A phenylalanine sits beside a tyrosine in a loop of our target, a phosphoesterase from Eubacterium, and a minibinder of 78 residues is placed against it. The structures and binding effects that follow are all model predictions, and experiments might show something different.

The target's sequence: MKERGDNMRILVISDSHGQLGNLNEILKEAGKVDRVIHLGDAVGQDEEIREMCGCPVTIVRGNCDFYSKNELVEIVEEENVKIFATHGHRFNVEYSVNDLCNAAREEGCSVALYGHTHVPDVSYCKDVLVMNPGSISRPRQASGRPTYGIVTIGSNGEARADTYSL

The starting binder: QFLPWELREFRDFIRFVIDQYADELRALDSPEEALRAFREIFERELERAPDEYRDVFRDILREYGEEFSREEIEEFLQ

Folding the sequences together gives this model.
Amino acid sequence: MKERGDNMRILVISDSHGQLGNLNEILKEAGKVDRVIHLGDAVGQDEEIREMCGCPVTIVRGNCDFYSKNELVEIVEEENVKIFATHGHRFNVEYSVNDLCNAAREEGCSVALYGHTHVPDVSYCKDVLVMNPGSISRPRQASGRPTYGIVTIGSNGEARADTYSL
Amino acid sequence: QFLPWELREFRDFIRFVIDQYADELRALDSPEEALRAFREIFERELERAPDEYRDVFRDILREYGEEFSREEIEEFLQ
Repeated sequence: MKERGDNMRILVISDSHGQLGNLNEILKEAGKVDRVIHLGDAVGQDEEIREMCGCPVTIVRGNCDFYSKNELVEIVEEENVKIFATHGHRFNVEYSVNDLCNAAREEGCSVALYGHTHVPDVSYCKDVLVMNPGSISRPRQASGRPTYGIVTIGSNGEARADTYSL
Repeated sequence: QFLPWELREFRDFIRFVIDQYADELRALDSPEEALRAFREIFERELERAPDEYRDVFRDILREYGEEFSREEIEEFLQ
């Protein structure tokens, strides 16, 4: 039986909007993670986020990050799974994930991550696993609770996405 | 002439600047005074924006700036 550490675990957070008060609790609840992806609207707190996480962090540019030099899209590859990571504001994610899904497929990605809406979501679009972790600080879903996501990738290259609330 | 996301991001930038100066803008006597103050503020903030945004936002400002700014200032003051 393989130990728990055989799976790759990626913490996915988004839309912190200058408020990182929940991040330490999220890191504790997530447990050991191999990297963090922040899907944008970090609003100038990139370095603080990197310091708090203590592991590799990818941060993309959101629509409120007007002075950021981060990329709009990052392709993250782990265990032969390619992950299309973006804030989503240039892919019309407020209306549907179709444009995001098509862009991810064009890049050979089987996972697409987006934010922007502040509402957690896990779905499939064709053969792409799609997840929005929601917002760690400004939730818009009815519960009003901050949320985050975990992408788990097994040694066989299977990916799973789950969202959690605080 | 402009991509939909360019217009959307321009409007987001207006809202971002309004939020930065919210107290100053609310302190003015009328929406027209707020709009006049905002025009000066926005042009100043636009000149500080990275090159990626500055050129396209100047073009949008020239064509739609008054309309978008008035709409956002009036919404803000409601």

That aromatic pair is the target's Phe66 and Tyr67. The binder's Phe16 and Pro50 lie against both rings, Phe13 and Tyr53 meet Phe66, and Glu45 hydrogen-bonds to Tyr67. Nearby, the binder's Glu9 pairs with target Arg90, and its Glu52 with target Arg61 and Arg90.

If the Y21N variant were made, would it lose grip on the target? No, its predicted grip tightens greatly, and it becomes the current lead. Position 21, in the binder's first helix, makes no lasting target contact as either residue. Elsewhere, binder Arg8, Asp12 and Arg48 gain contacts with target Glu94, Phe66 and Tyr67 respectively, while Pro50 leaves Tyr67 and Tyr53 loses a hydrogen bond to Arg61. The benefit seems indirect, perhaps a change in how the binder settles.

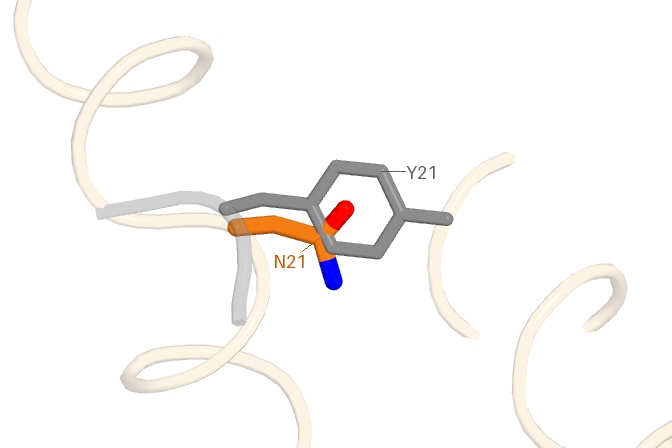
Y21N, with the old binder laid onto the new pose, the old side chain gray and the new orange; target residues, blue in close-ups, are too distant to appear. Dashes in these pictures mark polar contacts in a single prediction; the text follows the consensus of the predictions, so the two can differ.

Can you tell me if W5Y+E45S+S69F compromises binding? Yes, predicted binding suffers, and the current lead stays. Binder Tyr5 rests on target Arg90 as tryptophan did, Ser45 holds target Tyr67 through a backbone hydrogen bond, and position 69 in the third helix has no stable contact. Binder Arg48 loses its hydrogen bond to Tyr67, among other shifts, but no single substitution can be blamed.

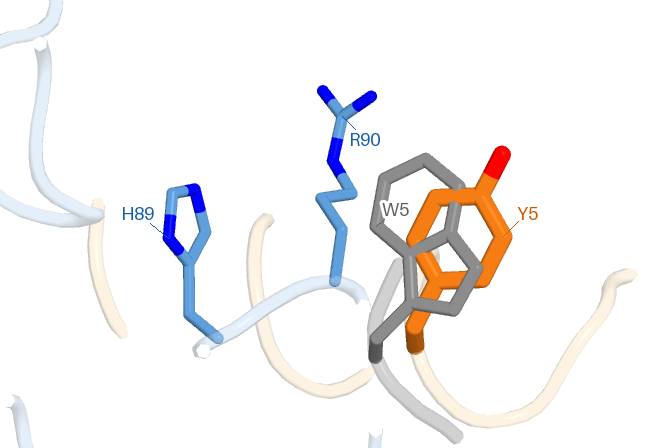
W5Y beside target His89 and Arg90.

Is F13L+Q20H a neutral change as far as binding goes? No, it is predicted to be highly detrimental. In the first helix, Phe13 lay against target Phe66 and Gln20 against Tyr67, and the variant has no reliable placement on the target. Leucine may be a poor stand-in for ring-against-ring packing, though the histidine could also contribute.

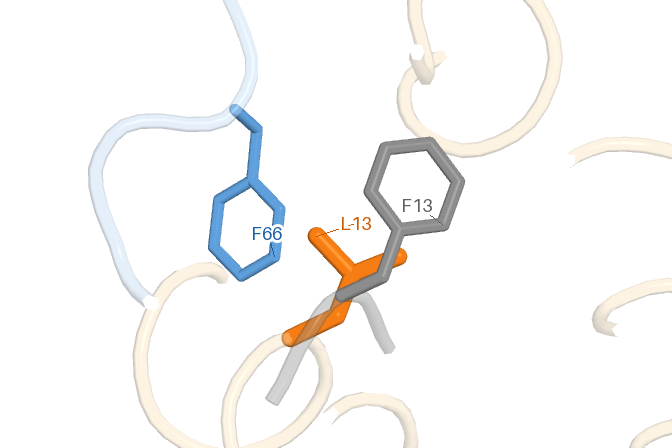
F13L beside target Phe66.

Up, down or flat: how does E45D+A49V affect binding? Up, in the prediction, and both substitutions are carried forward. The shorter Asp45, in the second helix, gives up a hydrogen bond and only grazes target Tyr67. In the binder's loop, Ala49 hardly reached Phe66, whereas Val49 presses on Tyr67. Binder Phe13 and Pro50 now meet that ring too, so fuller nonpolar packing may outweigh the polar contacts lost here and at binder Arg8, Asp12 and Arg48.

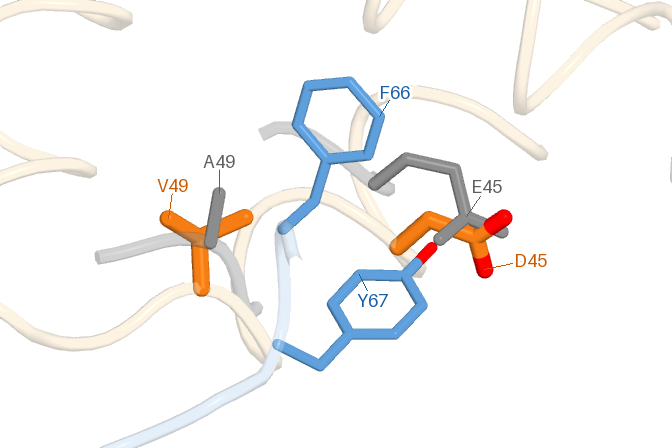
A49V+E45D beside target Phe66 and Tyr67.

What does P50I do to the binder's affinity for the target? It sharply lowers the predicted affinity, and the current lead stands. The loop's Pro50 rested on target Tyr67 and Lys69, and with isoleucine no dependable bound arrangement emerges. Proline restricts the backbone, so in this particular sequence it may help hold the loop in shape.

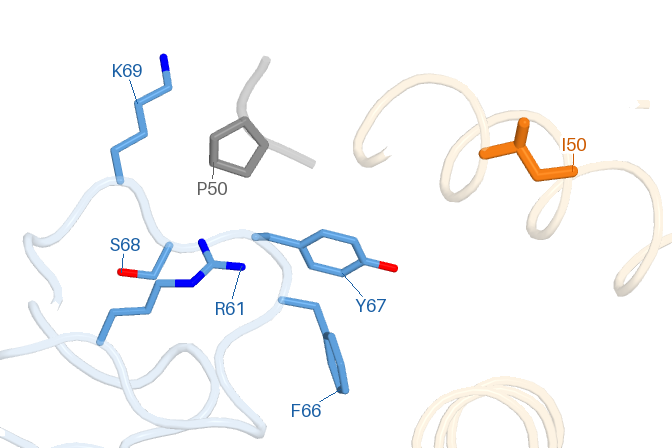
P50I laid onto the earlier design's pose, with target Arg61, Phe66, Tyr67, Ser68 and Lys69.

True or false: does F13L+D45I+V49L make a weaker binder? True, it is predicted to be much weaker. Binder Phe13 touched both target rings, Val49 leaned on Tyr67, and Asp45 brushed it. All the replacements are hydrophobic, yet the variant cannot be placed with confidence, suggesting that greasiness alone is insufficient. F13L recurs here, again with companions that obscure its share.

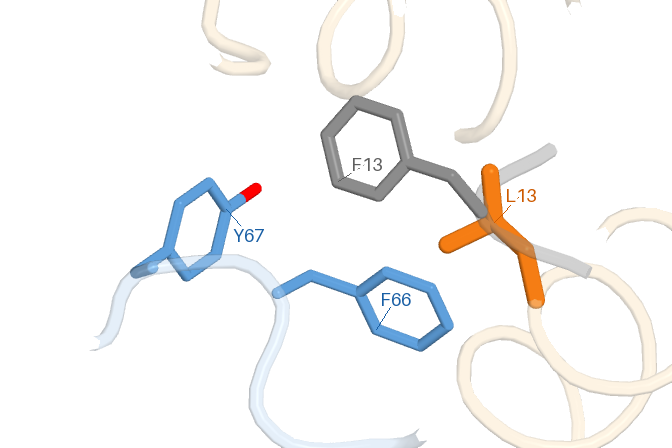
F13L beside target Phe66 and Tyr67.

Would the E9K+F13Q+F16Y variant lose grip on the target? Yes, its modelled grip loosens greatly. Along the first helix, lysine puts a positive charge where Glu9 paired with target Arg90, while the phenylalanines covering Phe66 and Tyr67 become an amide and a phenol. Repulsion and poorer packing are both plausible, but the pose is too uncertain to tell.

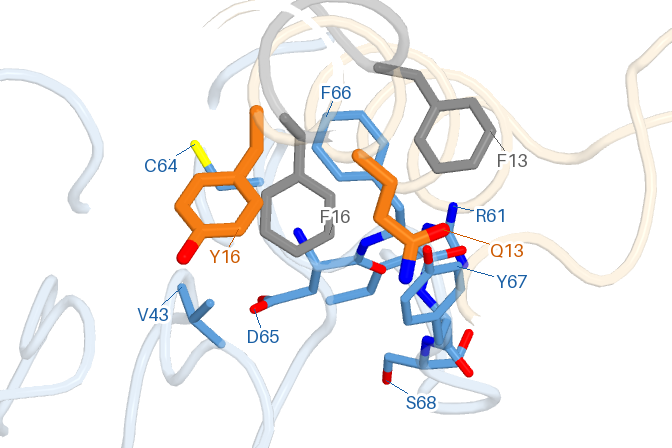
F16Y+F13Q laid onto the earlier design's pose, with target residues including Val43, Phe66 and Tyr67.

Does D45E+R48T+Y53W compromise binding? Yes, severely, according to the prediction. Binder Asp45 skimmed target Tyr67, Arg48 lay along it, and Tyr53 in the third helix rested on target Arg61. Threonine lacks arginine's reach and tryptophan needs more room than tyrosine, but there is no trustworthy complex in which to check either explanation.

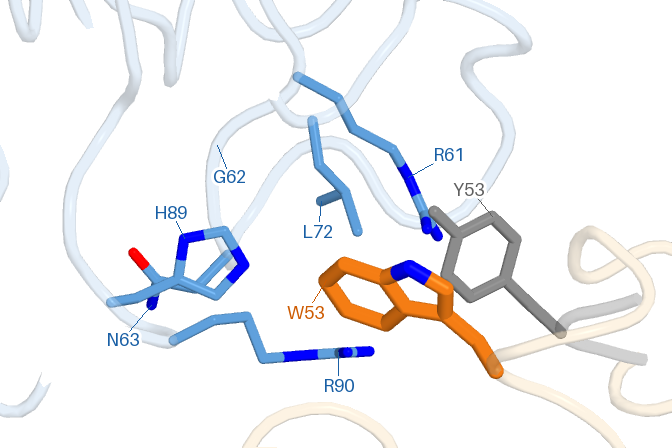
Y53W among target residues including Arg61, Asn63, His89 and Arg90.

Is D19E+P50I+S69F neutral for binding? No, it is predicted to be beneficial, and this becomes the current lead. Where Asp19 in the first helix had no lasting partner, the longer Glu19 forms a salt bridge with target Arg138. Ile50 trades proline's contacts with target Tyr67 and Lys69 for Arg61, Tyr67 and Ser68, and its backbone hydrogen-bonds to that of Phe66. Binder Phe69 makes no steady contact. Meanwhile, binder Asp12, Phe16 and Glu52 pick up target Asn63, Val43 and Arg61 respectively.

Recall that P50I alone fared very badly. Isoleucine offers a backbone NH that proline lacks, but its value evidently depends on the accompanying substitutions. The new salt bridge may steady a pose that suits it, though this round does not isolate that effect.

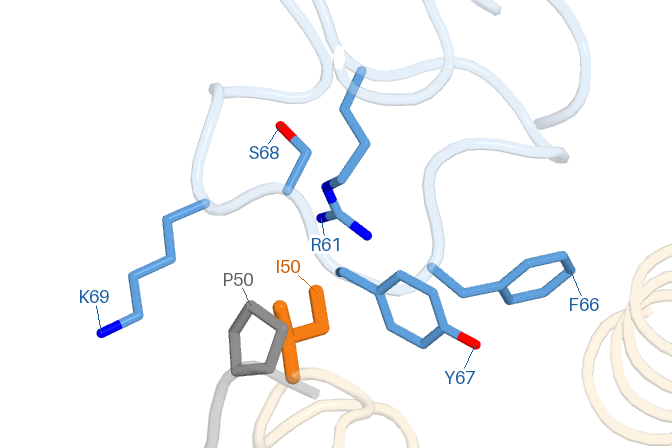
P50I with target Arg61, Phe66, Tyr67, Ser68 and Lys69.

Does F13K send binding up, down or leave it flat? Down, steeply, in the model. Binder Phe13 nestled against target Phe66 and Tyr67, and with lysine the binder finds no convincing position. This substitution comes alone, so the loss belongs to position 13, probably because a flexible, charged chain cannot replace a flat, nonpolar face.

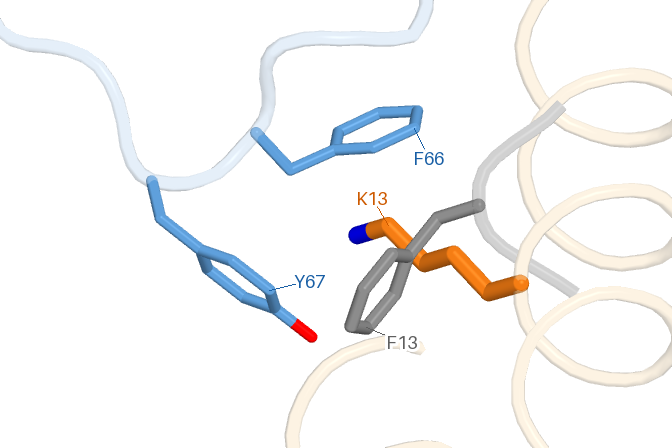
F13K laid onto the earlier design's pose, with target Phe66 and Tyr67.

What does R48I+Y53V+F57I do to affinity? It lowers the expected affinity a great deal. Binder Arg48 flanked target Tyr67, while Tyr53 and Phe57 met Phe66 from the third helix. The shorter, branched replacements may leave those rings poorly covered, although the variant's placement is too doubtful to show new contacts.

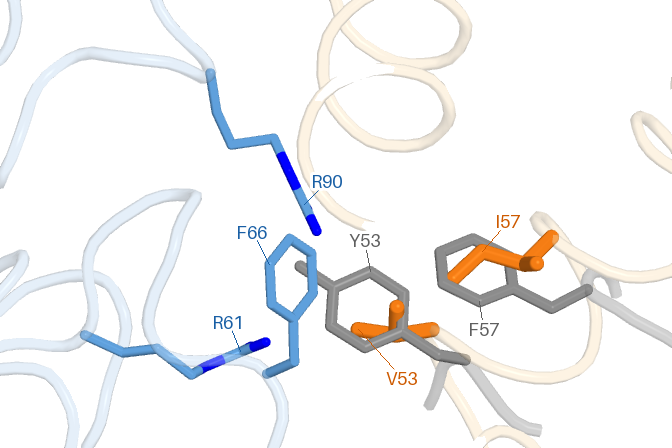
Y53V+F57I with target Arg61, Phe66 and Arg90.

Is it true or false that D12S+I50E+E52K weakens binding? True, and the computed loss is large. Binder Ser12 loses aspartate's hydrogen bond to target Asn63, and Glu50 only skims the loop that isoleucine held. Lys52 forfeits the salt bridges to target Arg61 and Arg90, as one would expect from reversing the charge. The bridge from binder Glu19 to Arg138 also goes, so several losses probably add up.

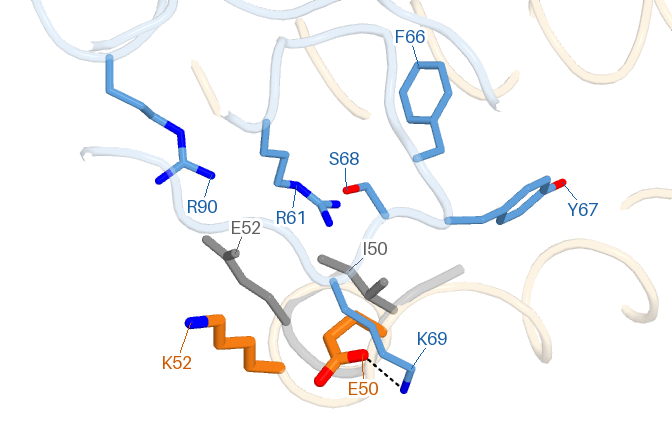
I50E+E52K with target residues including Arg61, Phe66, Tyr67 and Arg90.

If W5Q+F13W+R48M were made, would its grip slip? Yes, its predicted grip is far looser. Binder Trp5 lay on target Arg90, whereas Gln5 merely brushes His89, and binder Glu9 stops packing against Arg90. Trp13 still meets Phe66 and now hydrogen-bonds to Tyr67, while Met48 keeps arginine's contact with that ring. Uncovering Arg90 or fitting a bulkier ring at position 13 could each be costly.

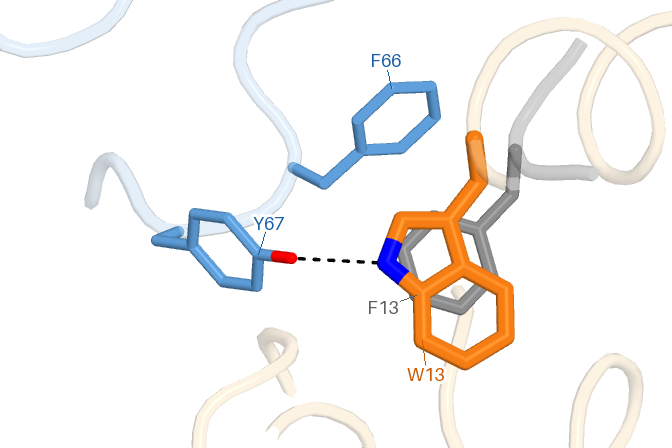
F13W beside target Phe66 and Tyr67.

Can you say whether R8S+E9Q compromises binding? Yes, predicted binding is badly compromised. In the first helix, Arg8 only grazed target His89, and serine has no stable partner. Gln9 hydrogen-bonds to the backbone of target Asn63, giving up glutamate's packing and salt bridge with Arg90. The lost charge pair seems the likelier cause.

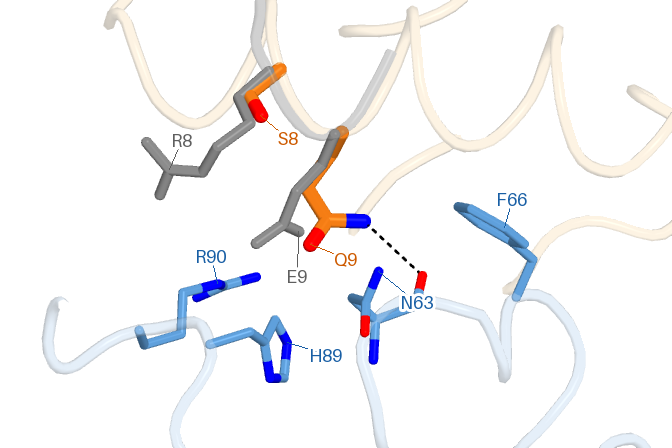
E9Q+R8S with target Asn63, Phe66, His89 and Arg90.

Is R8E+E9Q+R48A a neutral change? No, it is predicted to be detrimental, though less so than the previous round. Binder Gln9 again exchanges Arg90 for the Asn63 backbone, this time also resting on Phe66. Binder Glu8 sits near the like charge of target Glu94, and Ala48 still touches Tyr67. The extra packing may soften the loss, but the contacts do not settle why it is milder.

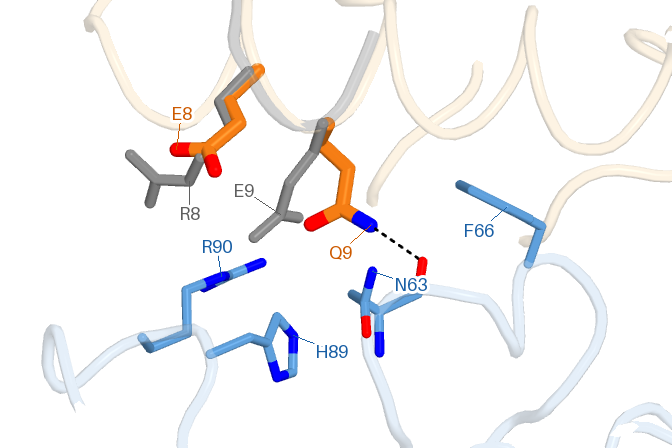
E9Q+R8E with target Asn63, Phe66, His89 and Arg90.

Up, down or flat: where does F13T take binding? Far down, by prediction. Binder Phe13 spanned target Phe66 and Tyr67, and threonine leaves no credible pose. Since an uncharged replacement fails as lysine did, the missing ring is probably the shared problem.

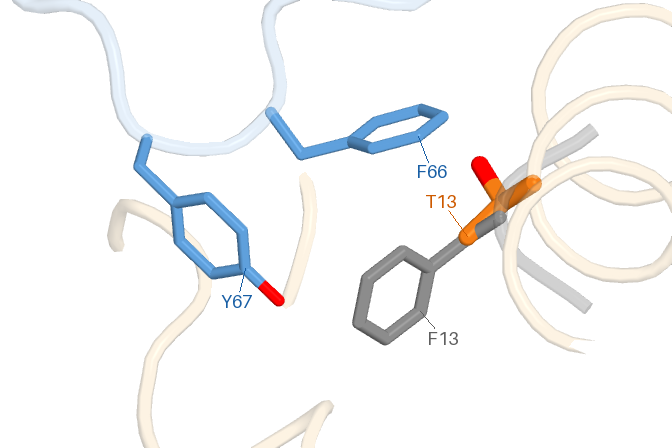
F13T beside target Phe66 and Tyr67.

The best design overall comes from the ninth round and carries D19E+Y21N+E45D+A49V+P50I+S69F. It is predicted to bind far better than the start, with a confidently modelled interface.

Its sequence: QFLPWELREFRDFIRFVIEQNADELRALDSPEEALRAFREIFERDLERVIDEYRDVFRDILREYGEEFFREEIEEFLQ

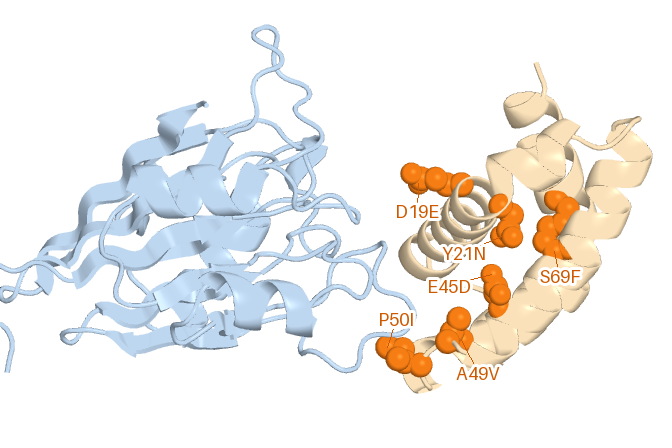
The whole final complex, with the target pale blue, the binder pale orange and the side chains that differ from the start as orange spheres.

So what does this target want? The predictions favor a close enclosure of its Phe66 and Tyr67, built from the binder's aromatic Phe13, Phe16, Tyr53 and Phe57, the long chain of Arg48, and nonpolar Val49 and Ile50. The evidence is firmest for phenylalanine at 13, while isoleucine at 50 is favored only in the company of Glu19 and Phe69. Asn21 helps without a steady contact of its own.

Around that core, the predictions favor acidic binder residues facing the target's arginines: Glu9 for Arg90, Glu52 for Arg61 and Arg90, and Glu19 for Arg138. Binder Trp5 covers Arg90, and Asp12 hydrogen-bonds to Asn63. They argue against replacing Phe13 and, on the evidence of combined substitutions, against shrinking the other aromatics, putting a charge at 50, or neutralizing or reversing the acids that meet those arginines.